Engineer: The target is a bacterial type II toxin-antitoxin system RelE/ParE family toxin, with this sequence: MQCTTHYPTREKVISRTTLRLTDAAASDLAEIWKHIAVEASEEIATRFLTCVVARFDQVLRFPMSGSPRPQLATHLRVIFHDNYAIYYLPRLNEIVIVRVLHGSRDLEAIAEEEGFAL

The starting nanobody, numbered sequentially along its chain, is: QVQLVESGGGLVQAGGSLRLSCAASGFTFSILFMGWYRQAPGKEREFVAAIFWADGSTYYADSVKGRFTISRDNAKNTVYLQMNSLKPEDTAVYYCAVLGFSVYRSGGFFDYWGQGTQVTVSS

The two are predicted to dock like this:
Amino acid sequence: MQCTTHYPTREKVISRTTLRLTDAAASDLAEIWKHIAVEASEEIATRFLTCVVARFDQVLRFPMSGSPRPQLATHLRVIFHDNYAIYYLPRLNEIVIVRVLHGSRDLEAIAEEEGFAL
Amino acid sequence: QVQLVESGGGLVQAGGSLRLSCAASGFTFSILFMGWYRQAPGKEREFVAAIFWADGSTYYADSVKGRFTISRDNAKNTVYLQMNSLKPEDTAVYYCAVLGFSVYRSGGFFDYWGQGTQVTVSS
């Protein structure tokens, strides 16, 4: 699996968009890494997460490119990498990565526990 | 500008203990984990331990489980590796590493490495 790095948004000073992970999203990434490390190797886990994080560039560059998921949370959008869904909120000057979840997860159950809330 | 400074290596008899430290500075990116790798002469660099920044959870290579403990000082971006019950096969250069991604540059996932600190375990 091969991934590339990206440049920031075109706006330099005033419109520069930052990216932030919620604690839940960061824990999601940690769990994904550990799961792959157990099943394959630490090296493979790191390479996979490199690809997942590289997809954050898509939403940083094109905040509205993900598909809406208003049924899960207001203004929530999703993009995909492999079998993982990257849920995010585009805000005025930041992108918030809310969750990173395997496609087999019960999204309705997570939403009922406010698992997509900031 | 990113700096990782390891310390605490040295010579120790088998069964002994050492504590490694790694102080990190100069980051303009979000940290996923900090950790330790090691490389013995003639061998590939191998993973030792990691601590995840978001929740403090840890992960250890099988070869060090129960003997090594990774921890961090939240206030100082510093991680520690307490190495107990050291064996001659633990002899290696130990490298501090950071895995993270840029909040100011799009998409990049990257690692940074310290210069290494020698650990030598005599029989």
């Amino acid at each position: 699996m091969q991934c590339t790095t990206h440049y920031p948004t075109r706006e330099k000073v005033i419109s520069r968009t930052t990216l932030r992970l919620t604690d839940a999203a960061a824990s999601d990434l940690a769990e994904i890494w550990k799961h792959i490390a157990v099943e394959a190797s630490e090296e493979i886990a790191t390479r996979f997460l490199t690809c997942v994080v590289a997809r954050f560039d898509q939403v940083l560059r094109f905040p509205m490119s993900g598909s809406p998921r208003p049924q899960l949370a207001t203004h929530l959008r999703v993009i995909f990498h492999d079998n993982y869904a990257i849920y995010y909120l585009p805000r005025l000057n930041e992108i918030v990565i809310v969750r990173v979840l395997h496609g087999s997860r019960d999204l309705e159950a997570i939403a009922e526990e406010e698992g997509f809330a900031l | 500008q990113v700096q990782l400074v390891e310390s605490g290596g040295g010579l120790v008899q088998a069964g002994g203990s050492l504590r490694l430290s790694c102080a990190a500075s100069g980051f303009t990116f979000s940290i996923l984990f900090m950790g330790w790798y090691r490389q013995a002469p003639g061998k590939e660099r191998e993973f030792v331990a990691a601590i995840f920044w978001a929740d403090g959870s840890t992960y250890y290579a099988d070869s060090v489980k129960g003997r090594f403990t990774i921890s961090r000082d939240n206030a100082k971006n510093t991680v520690y590796l307490q190495m107990n019950s050291l064996k001659p096969e633990d002899t290696a250069v130990y490298y501090c590493a950071v895995l993270g991604f840029s909040v100011y540059r799009s998409g990049g996932f990257f690692d940074y490495w310290g210069q290494g600190t020698q650990v030598t375990v005599s029989s």

Analyst: Every structure and outcome here comes from comparing computed predictions, not from measurement.

Engineer: What happens with F52L and Y59R in the binder's CDR2, plus F101W and F109L in CDR3?

Analyst: Computed binding goes down sharply, and the model finds no reliable pose. Originally, binder F52 rests on target A30, W33 and K34, and Y59 on target W33, A37, V38 and E42. Binder F101 meets target L21, and F109 meets target T50 and V53. Changing all these rings at once hides which matters most.

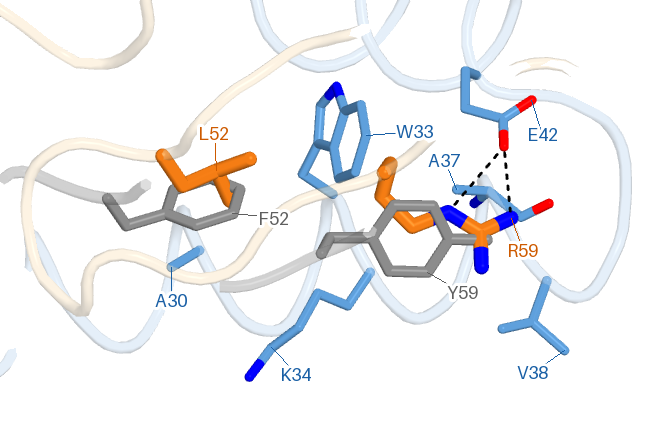
Binder swaps Y59R and F52L near target W33, K34 and V38, with old side chains gray, new ones orange and target residues blue. Only one of the repeated predictions is pictured each time, with dashes for its possible hydrogen bonds; the text counts only contacts that most of the models share.

Engineer: And F33Y in CDR1, with D55E and Y59I?

Analyst: This mutant is far less likely to bind, by the model, and its placement is uncertain. Binder F33 and Y59 both lay against target W33, a face that isoleucine may cover poorly. D55E also preserves a negative charge that sat near target E31.

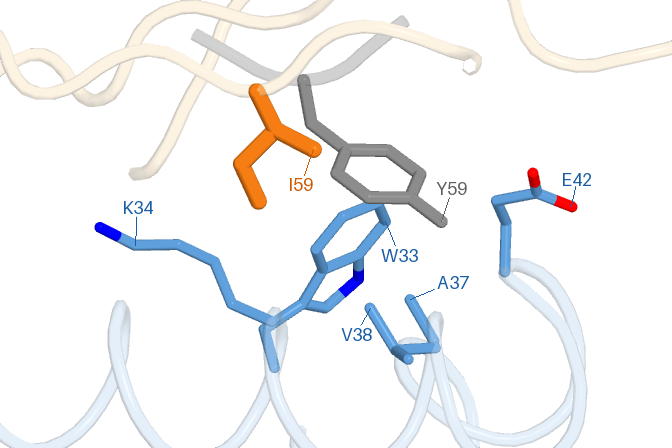
Binder swap Y59I beside target W33, A37, V38 and E42.

Engineer: How about L32I, A54P, G108N and F109Y?

Analyst: That combination is computed to be strongly unfavorable. The pose moves, and binder residue 32 trades packing on target L49 for a graze of V53. Binder P54 still meets target A26, N108 makes no lasting contact, and Y109 keeps target T50 but exchanges V53 for A54. Looser nonpolar packing may outweigh the relief of binder D55 leaving target E31.

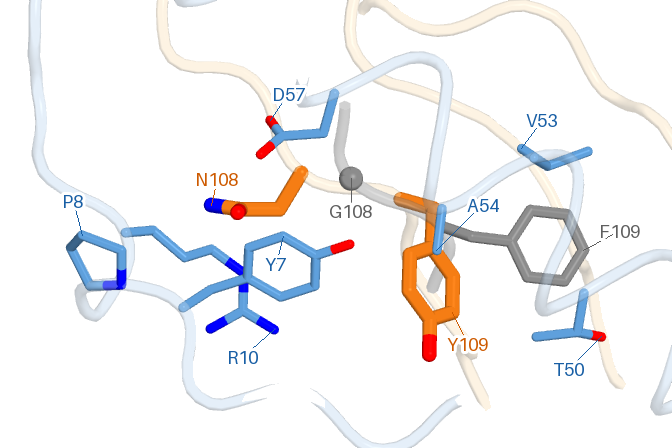
Binder swaps F109Y and G108N near target T50, V53 and A54, with the old binder laid onto the new pose.

Engineer: What do L32Q, A54G and T58E do?

Analyst: The result is expected to be a much weaker binder, with no dependable pose. Binder L32 packed on target L49 and binder A54 on target A26, so a polar glutamine and a glycine plausibly weaken both spots. Binder T58 only brushed target K34.

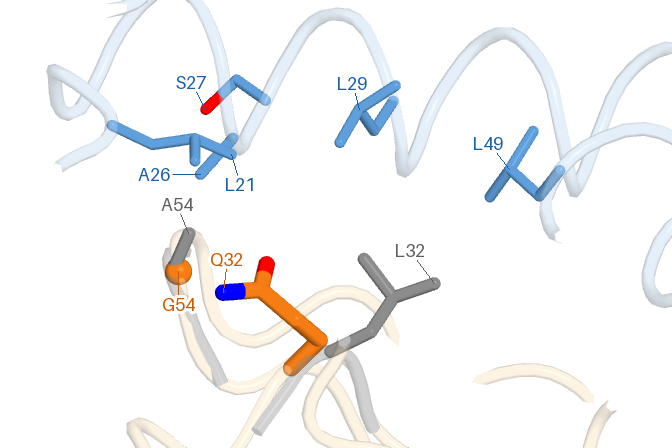
Binder swaps L32Q and A54G, laid onto the earlier pose, near target A26, L29 and L49.

Engineer: Suppose the swaps are L32V, S57L, F101A and F109Y.

Analyst: Computed binding falls steeply. Binder L57 cannot make serine's hydrogen bond to target K34, and the smaller V32 and A101 only skim the target's nonpolar surface. Binder Y109 holds target T50 but loses V53. In the shifted pose binder L99 gains target L49, while CDR2 loses packing on target K34 and V38.

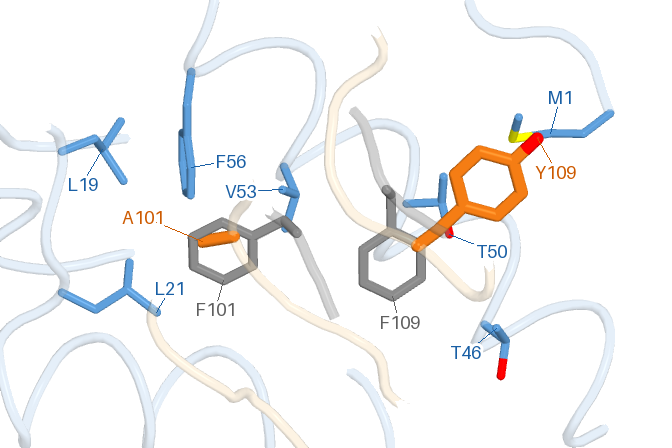
Binder swaps F109Y and F101A near target L21, T50, V53 and F56.

Engineer: What about F52V, S57N and F109W?

Analyst: By the model, binding becomes much less likely, and no clear pose emerges. The swaps remove binder F52's ring from target W33, alter the hydrogen-bond partner of target K34, and add bulk where binder F109 met target T50 and V53. Any of these could contribute.

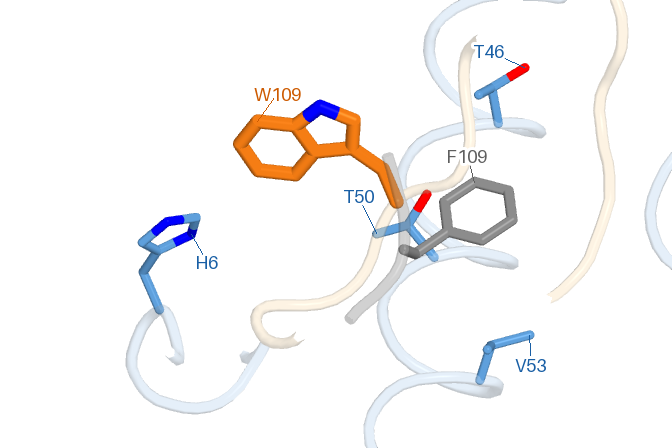
Binder swap F109W near target T46, T50 and V53.

Engineer: How does the mutant with F33T, Y59H and V103N fare?

Analyst: It is expected to be a weaker binder. Binder H59 gains a hydrogen bond to target E42, and N103 pairs its backbone with target L19. However, binder T33 loses target W33, and H59 no longer covers target A37 and V38. The new hydrogen bonds apparently don't repay the lost packing.

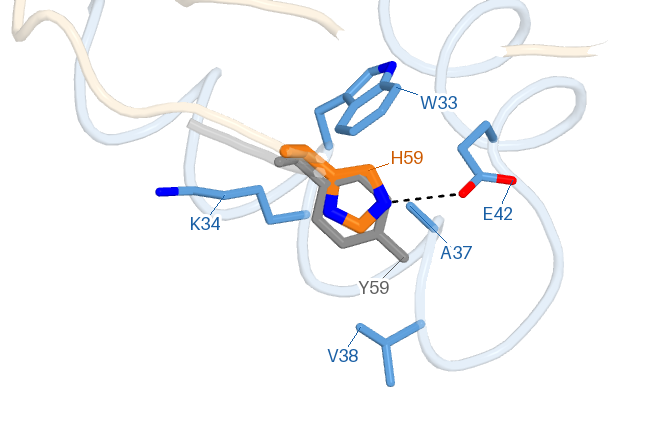
Binder swap Y59H near target W33, A37, V38 and E42.

Engineer: And F33V, A54D, Y104D and G108D?

Analyst: They are computed to be very unfavorable, leaving no trustworthy pose. The binder loses a ring that packed on target W33. It also gains aspartates where it lay near target A26, T18 and V53, and charge is generally costly to bury without a partner.

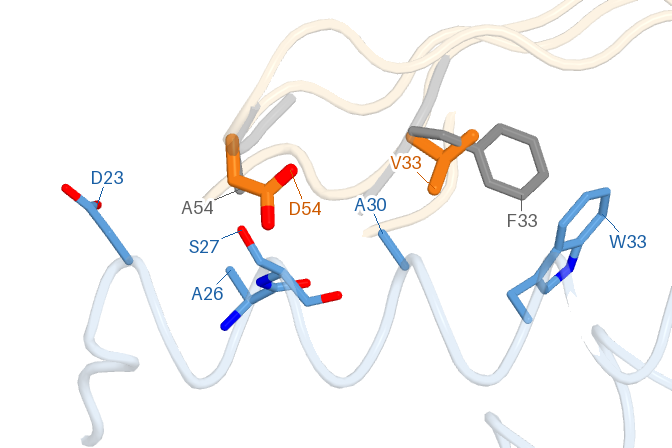
Binder swaps A54D and F33V, laid onto the earlier pose, near target D23, A26 and W33.

Engineer: What comes of F33M, Y104R and F110Y?

Analyst: Computed binding goes up, and this mutant becomes the baseline. Binder M33 still packs on target W33, while R104 and Y110 make no steady contact. The pose shifts, bringing binder L99 onto target L49 and taking binder D55 away from the like charge of target E31. Binder F52 loses target K34, and binder A54 loosens on target A26. The repositioning may help, but no single swap can take the credit.

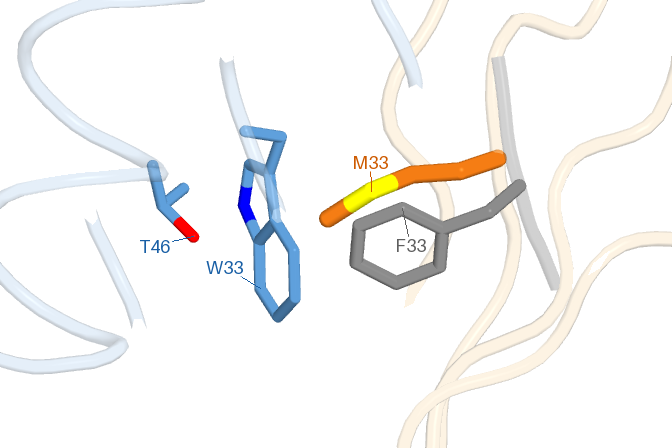
Binder swap F33M with target W33 and T46.

Engineer: From that baseline, what about F52G, G100E, R105K and F109K?

Analyst: This one is far less likely to bind, by the model. Without its ring, binder residue 52 loses target W33 and only grazes A30. Binder E100 and K105 find no partner, and K109 skims target T46 and T50. The shifted pose adds some packing elsewhere, but costs binder L32 its hold on target L49 and S57 its hydrogen bond to target K34.

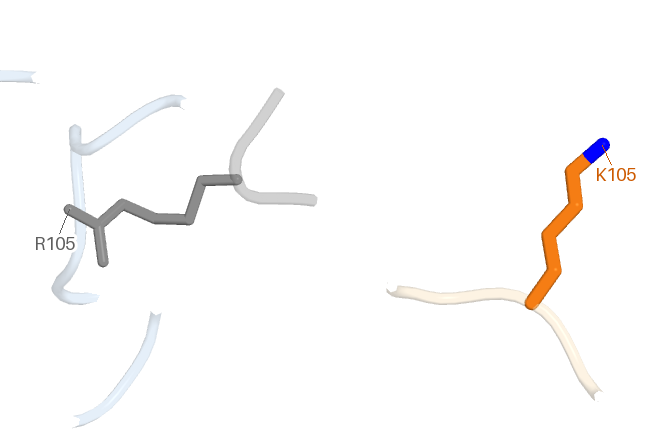
Binder swap R105K, with the old binder laid onto the new pose and no target residue near enough to draw.

Engineer: What if M33F restores the phenylalanine, alongside V103P, R105N and D111K?

Analyst: A much weaker binder is expected. Binder F33 packs on target W33, P103 makes a backbone hydrogen bond with target L19, and N105 and K111 stay unengaged. Several starting features return: binder D55 nears target E31, and binder L99 leaves target L49. That fits methionine favoring a better pose, though the accompanying swaps prevent a firm conclusion.

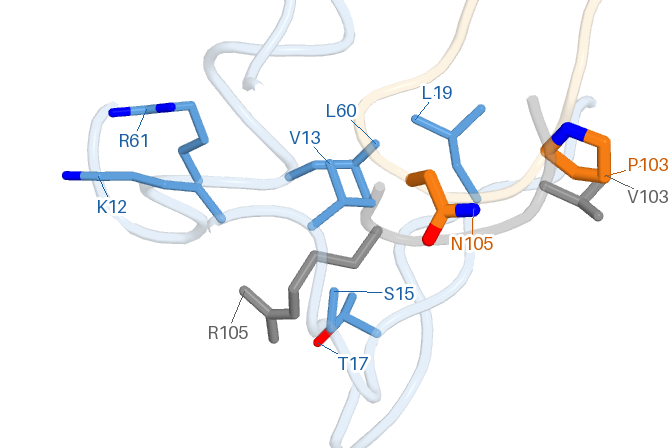
Binder swaps R105N and V103P near target T17, L19 and L60.

Engineer: What does A54Q do alone?

Analyst: It is computed to be favorable and joins the baseline. The binder's alanine hardly reached target A26, whereas glutamine packs on it and hydrogen-bonds to target D23 and the backbone of L21. Its length and polar tip seem to suit this edge. Binder F52 also regains target K34 and D55 hydrogen-bonds to target S27, though binder L32 loses target L29.

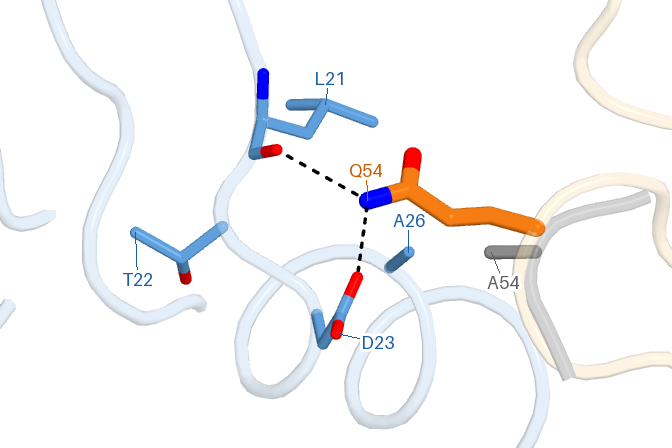
Binder swap A54Q beside target L21, D23 and A26.

Engineer: And F52V by itself?

Analyst: Computed binding drops a long way, and the model can no longer place the binder with confidence. Binder F52 spanned target A30, W33 and K34, and valine is probably too short to cover that stretch of helix. Here the loss traces to one swap.

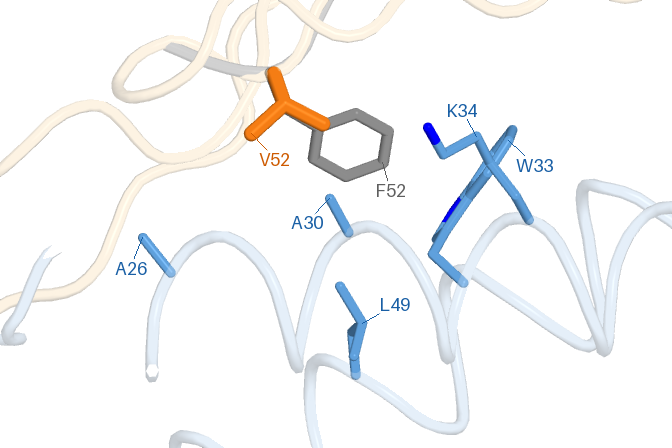
Binder swap F52V, laid onto the earlier pose, near target A30, W33 and K34.

Engineer: How about F101Y, S102P, R105P and D111Y, all in CDR3?

Analyst: This mutant is expected to be a stronger binder, so it is the new baseline. Binder Y101 keeps phenylalanine's contacts with target L19, L21, V53 and F56. Binder residues 102 and 105 had only brushed the target; now P102 packs on target F56, D57 and L60, and P105 on L60. Binder Y111 reaches target M1 and T46, where aspartate had no steady contact.

Elsewhere, binder Y110 hydrogen-bonds to target D57, V103 meets target T18 and L32 regains target L29, while Y59 leaves target K34 and F109 leaves T50. Wider packing and a loop stiffened by proline could explain the shared gain.

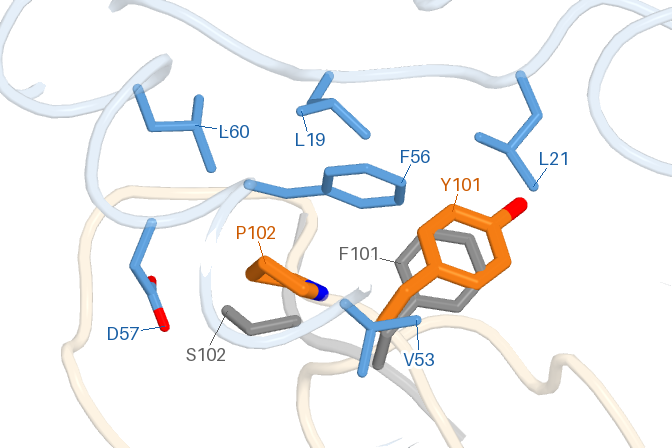
Binder swaps F101Y and S102P against target L19, L21, V53, F56, D57 and L60.

Engineer: What follows from L32G, D55G, Y59R and P105E?

Analyst: The model makes binding far less likely and settles on no pose. Binder L32 had packed on target L29, Y59 on target W33, A37 and V38, and P105 on target L60. Glycine and charged side chains are probably poor substitutes there. Binder D55 had only light contact with target S27 and A30.

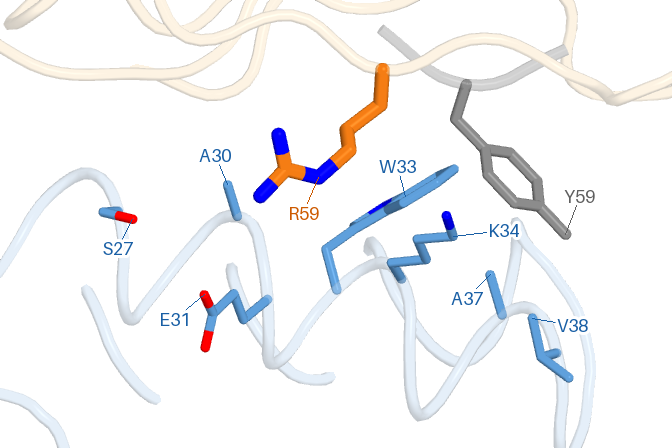
Binder swap Y59R near target W33, K34, A37 and V38.

Engineer: And F52L, Q54K and S57D?

Analyst: Together they are computed to be highly unfavorable. Salt bridges do form, from binder K54 to target D23 and from binder D57 to target K34. But binder L52 loses target A30, and K54 lacks glutamine's contacts with target L21 and A26. As the pose shifts, binder D55 approaches target E31 and P102 leaves target F56 and D57. Charge pairing seemingly cannot offset the poorer fit.

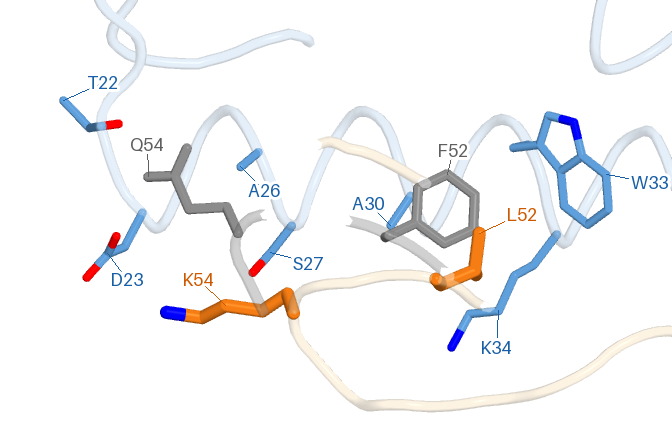
Binder swaps F52L and Q54K near target D23, A26, A30 and W33.

Engineer: What about M33I, F52L, S106F and Y110F?

Analyst: Computed binding goes down heavily. Binder I33 packs on target A30 and W33, but L52 slides off W33 toward E31. Binder F106 goes from a serine grazing target D57 to a ring on target L19, L21, V53 and F56, the patch binder Y101 occupies in the baseline. Lacking the hydroxyl, binder F110 loses target D57. In the altered pose, binder F47 leaves target W33 and Q54 loses target L21, so the new packing appears to cost established anchors.

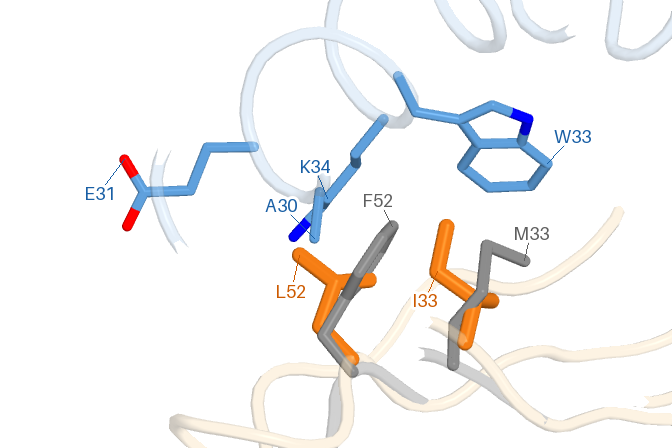
Binder swaps F52L and M33I near target A30, E31, W33 and K34, with the old binder laid onto the new pose.

Engineer: What does Q54R do on its own?

Analyst: Computed binding is about unchanged, and the baseline keeps glutamine. Binder R54 retains the hydrogen bond to target L21's backbone and the packing on A26, while the link to target D23 becomes a salt bridge. The charge evidently adds little once those contacts exist.

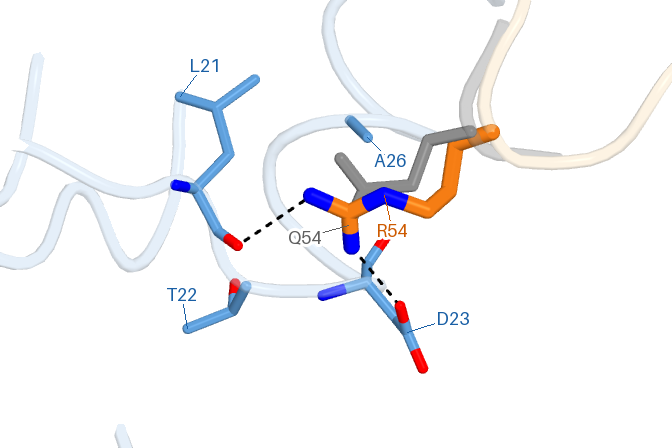
Binder swap Q54R beside target L21, D23 and A26.

Engineer: Which design is best overall?

Analyst: The one carrying F33M, A54Q, F101Y, S102P, Y104R, R105P, F110Y and D111Y. It is expected to be a much stronger binder than the start, with a confidently predicted interface: QVQLVESGGGLVQAGGSLRLSCAASGFTFSILMMGWYRQAPGKEREFVAAIFWQDGSTYYADSVKGRFTISRDNAKNTVYLQMNSLKPEDTAVYYCAVLGYPVRPSGGFYYYWGQGTQVTVSS

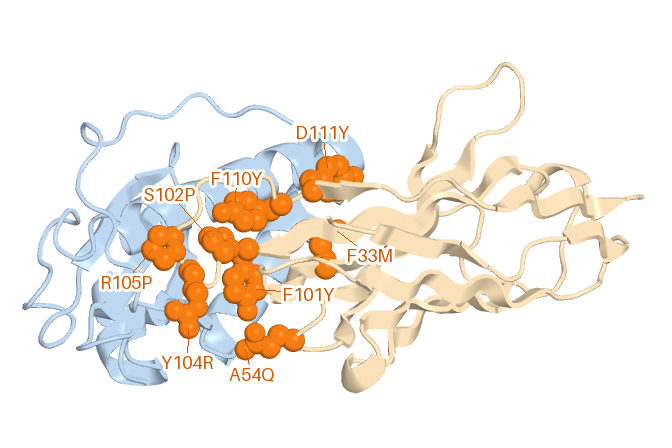
The whole final complex, target pale blue and binder pale orange, with side chains that differ from the start as orange spheres.

Engineer: So what does this target want from a binder?

Analyst: The predictions favor broad packing around target W33, supplied by binder M33, F47, F52 and Y59. The case for the ring at 52 is strongest, since valine alone there is very unfavorable. Binder S57 and framework Y37 add hydrogen bonds to target K34 and E42. Binder position 54 suits a long polar side chain, glutamine or arginine, that reaches target D23 and the backbone of L21 while packing on A26.

In CDR3, they favor an aromatic at 101 on target L19, L21, V53 and F56, prolines at 102 and 105 against target L60, and tyrosines at 110 for target D57 and at 111 for target M1 and T46. Those residues were tested only in combination. Binder L32 and L99 extend the nonpolar cover to target L29 and L49.

The predictions argue against shrinking F52 and, less directly, against replacing L32 or Y59, holding binder D55 near target E31, or giving up close packing for a salt bridge.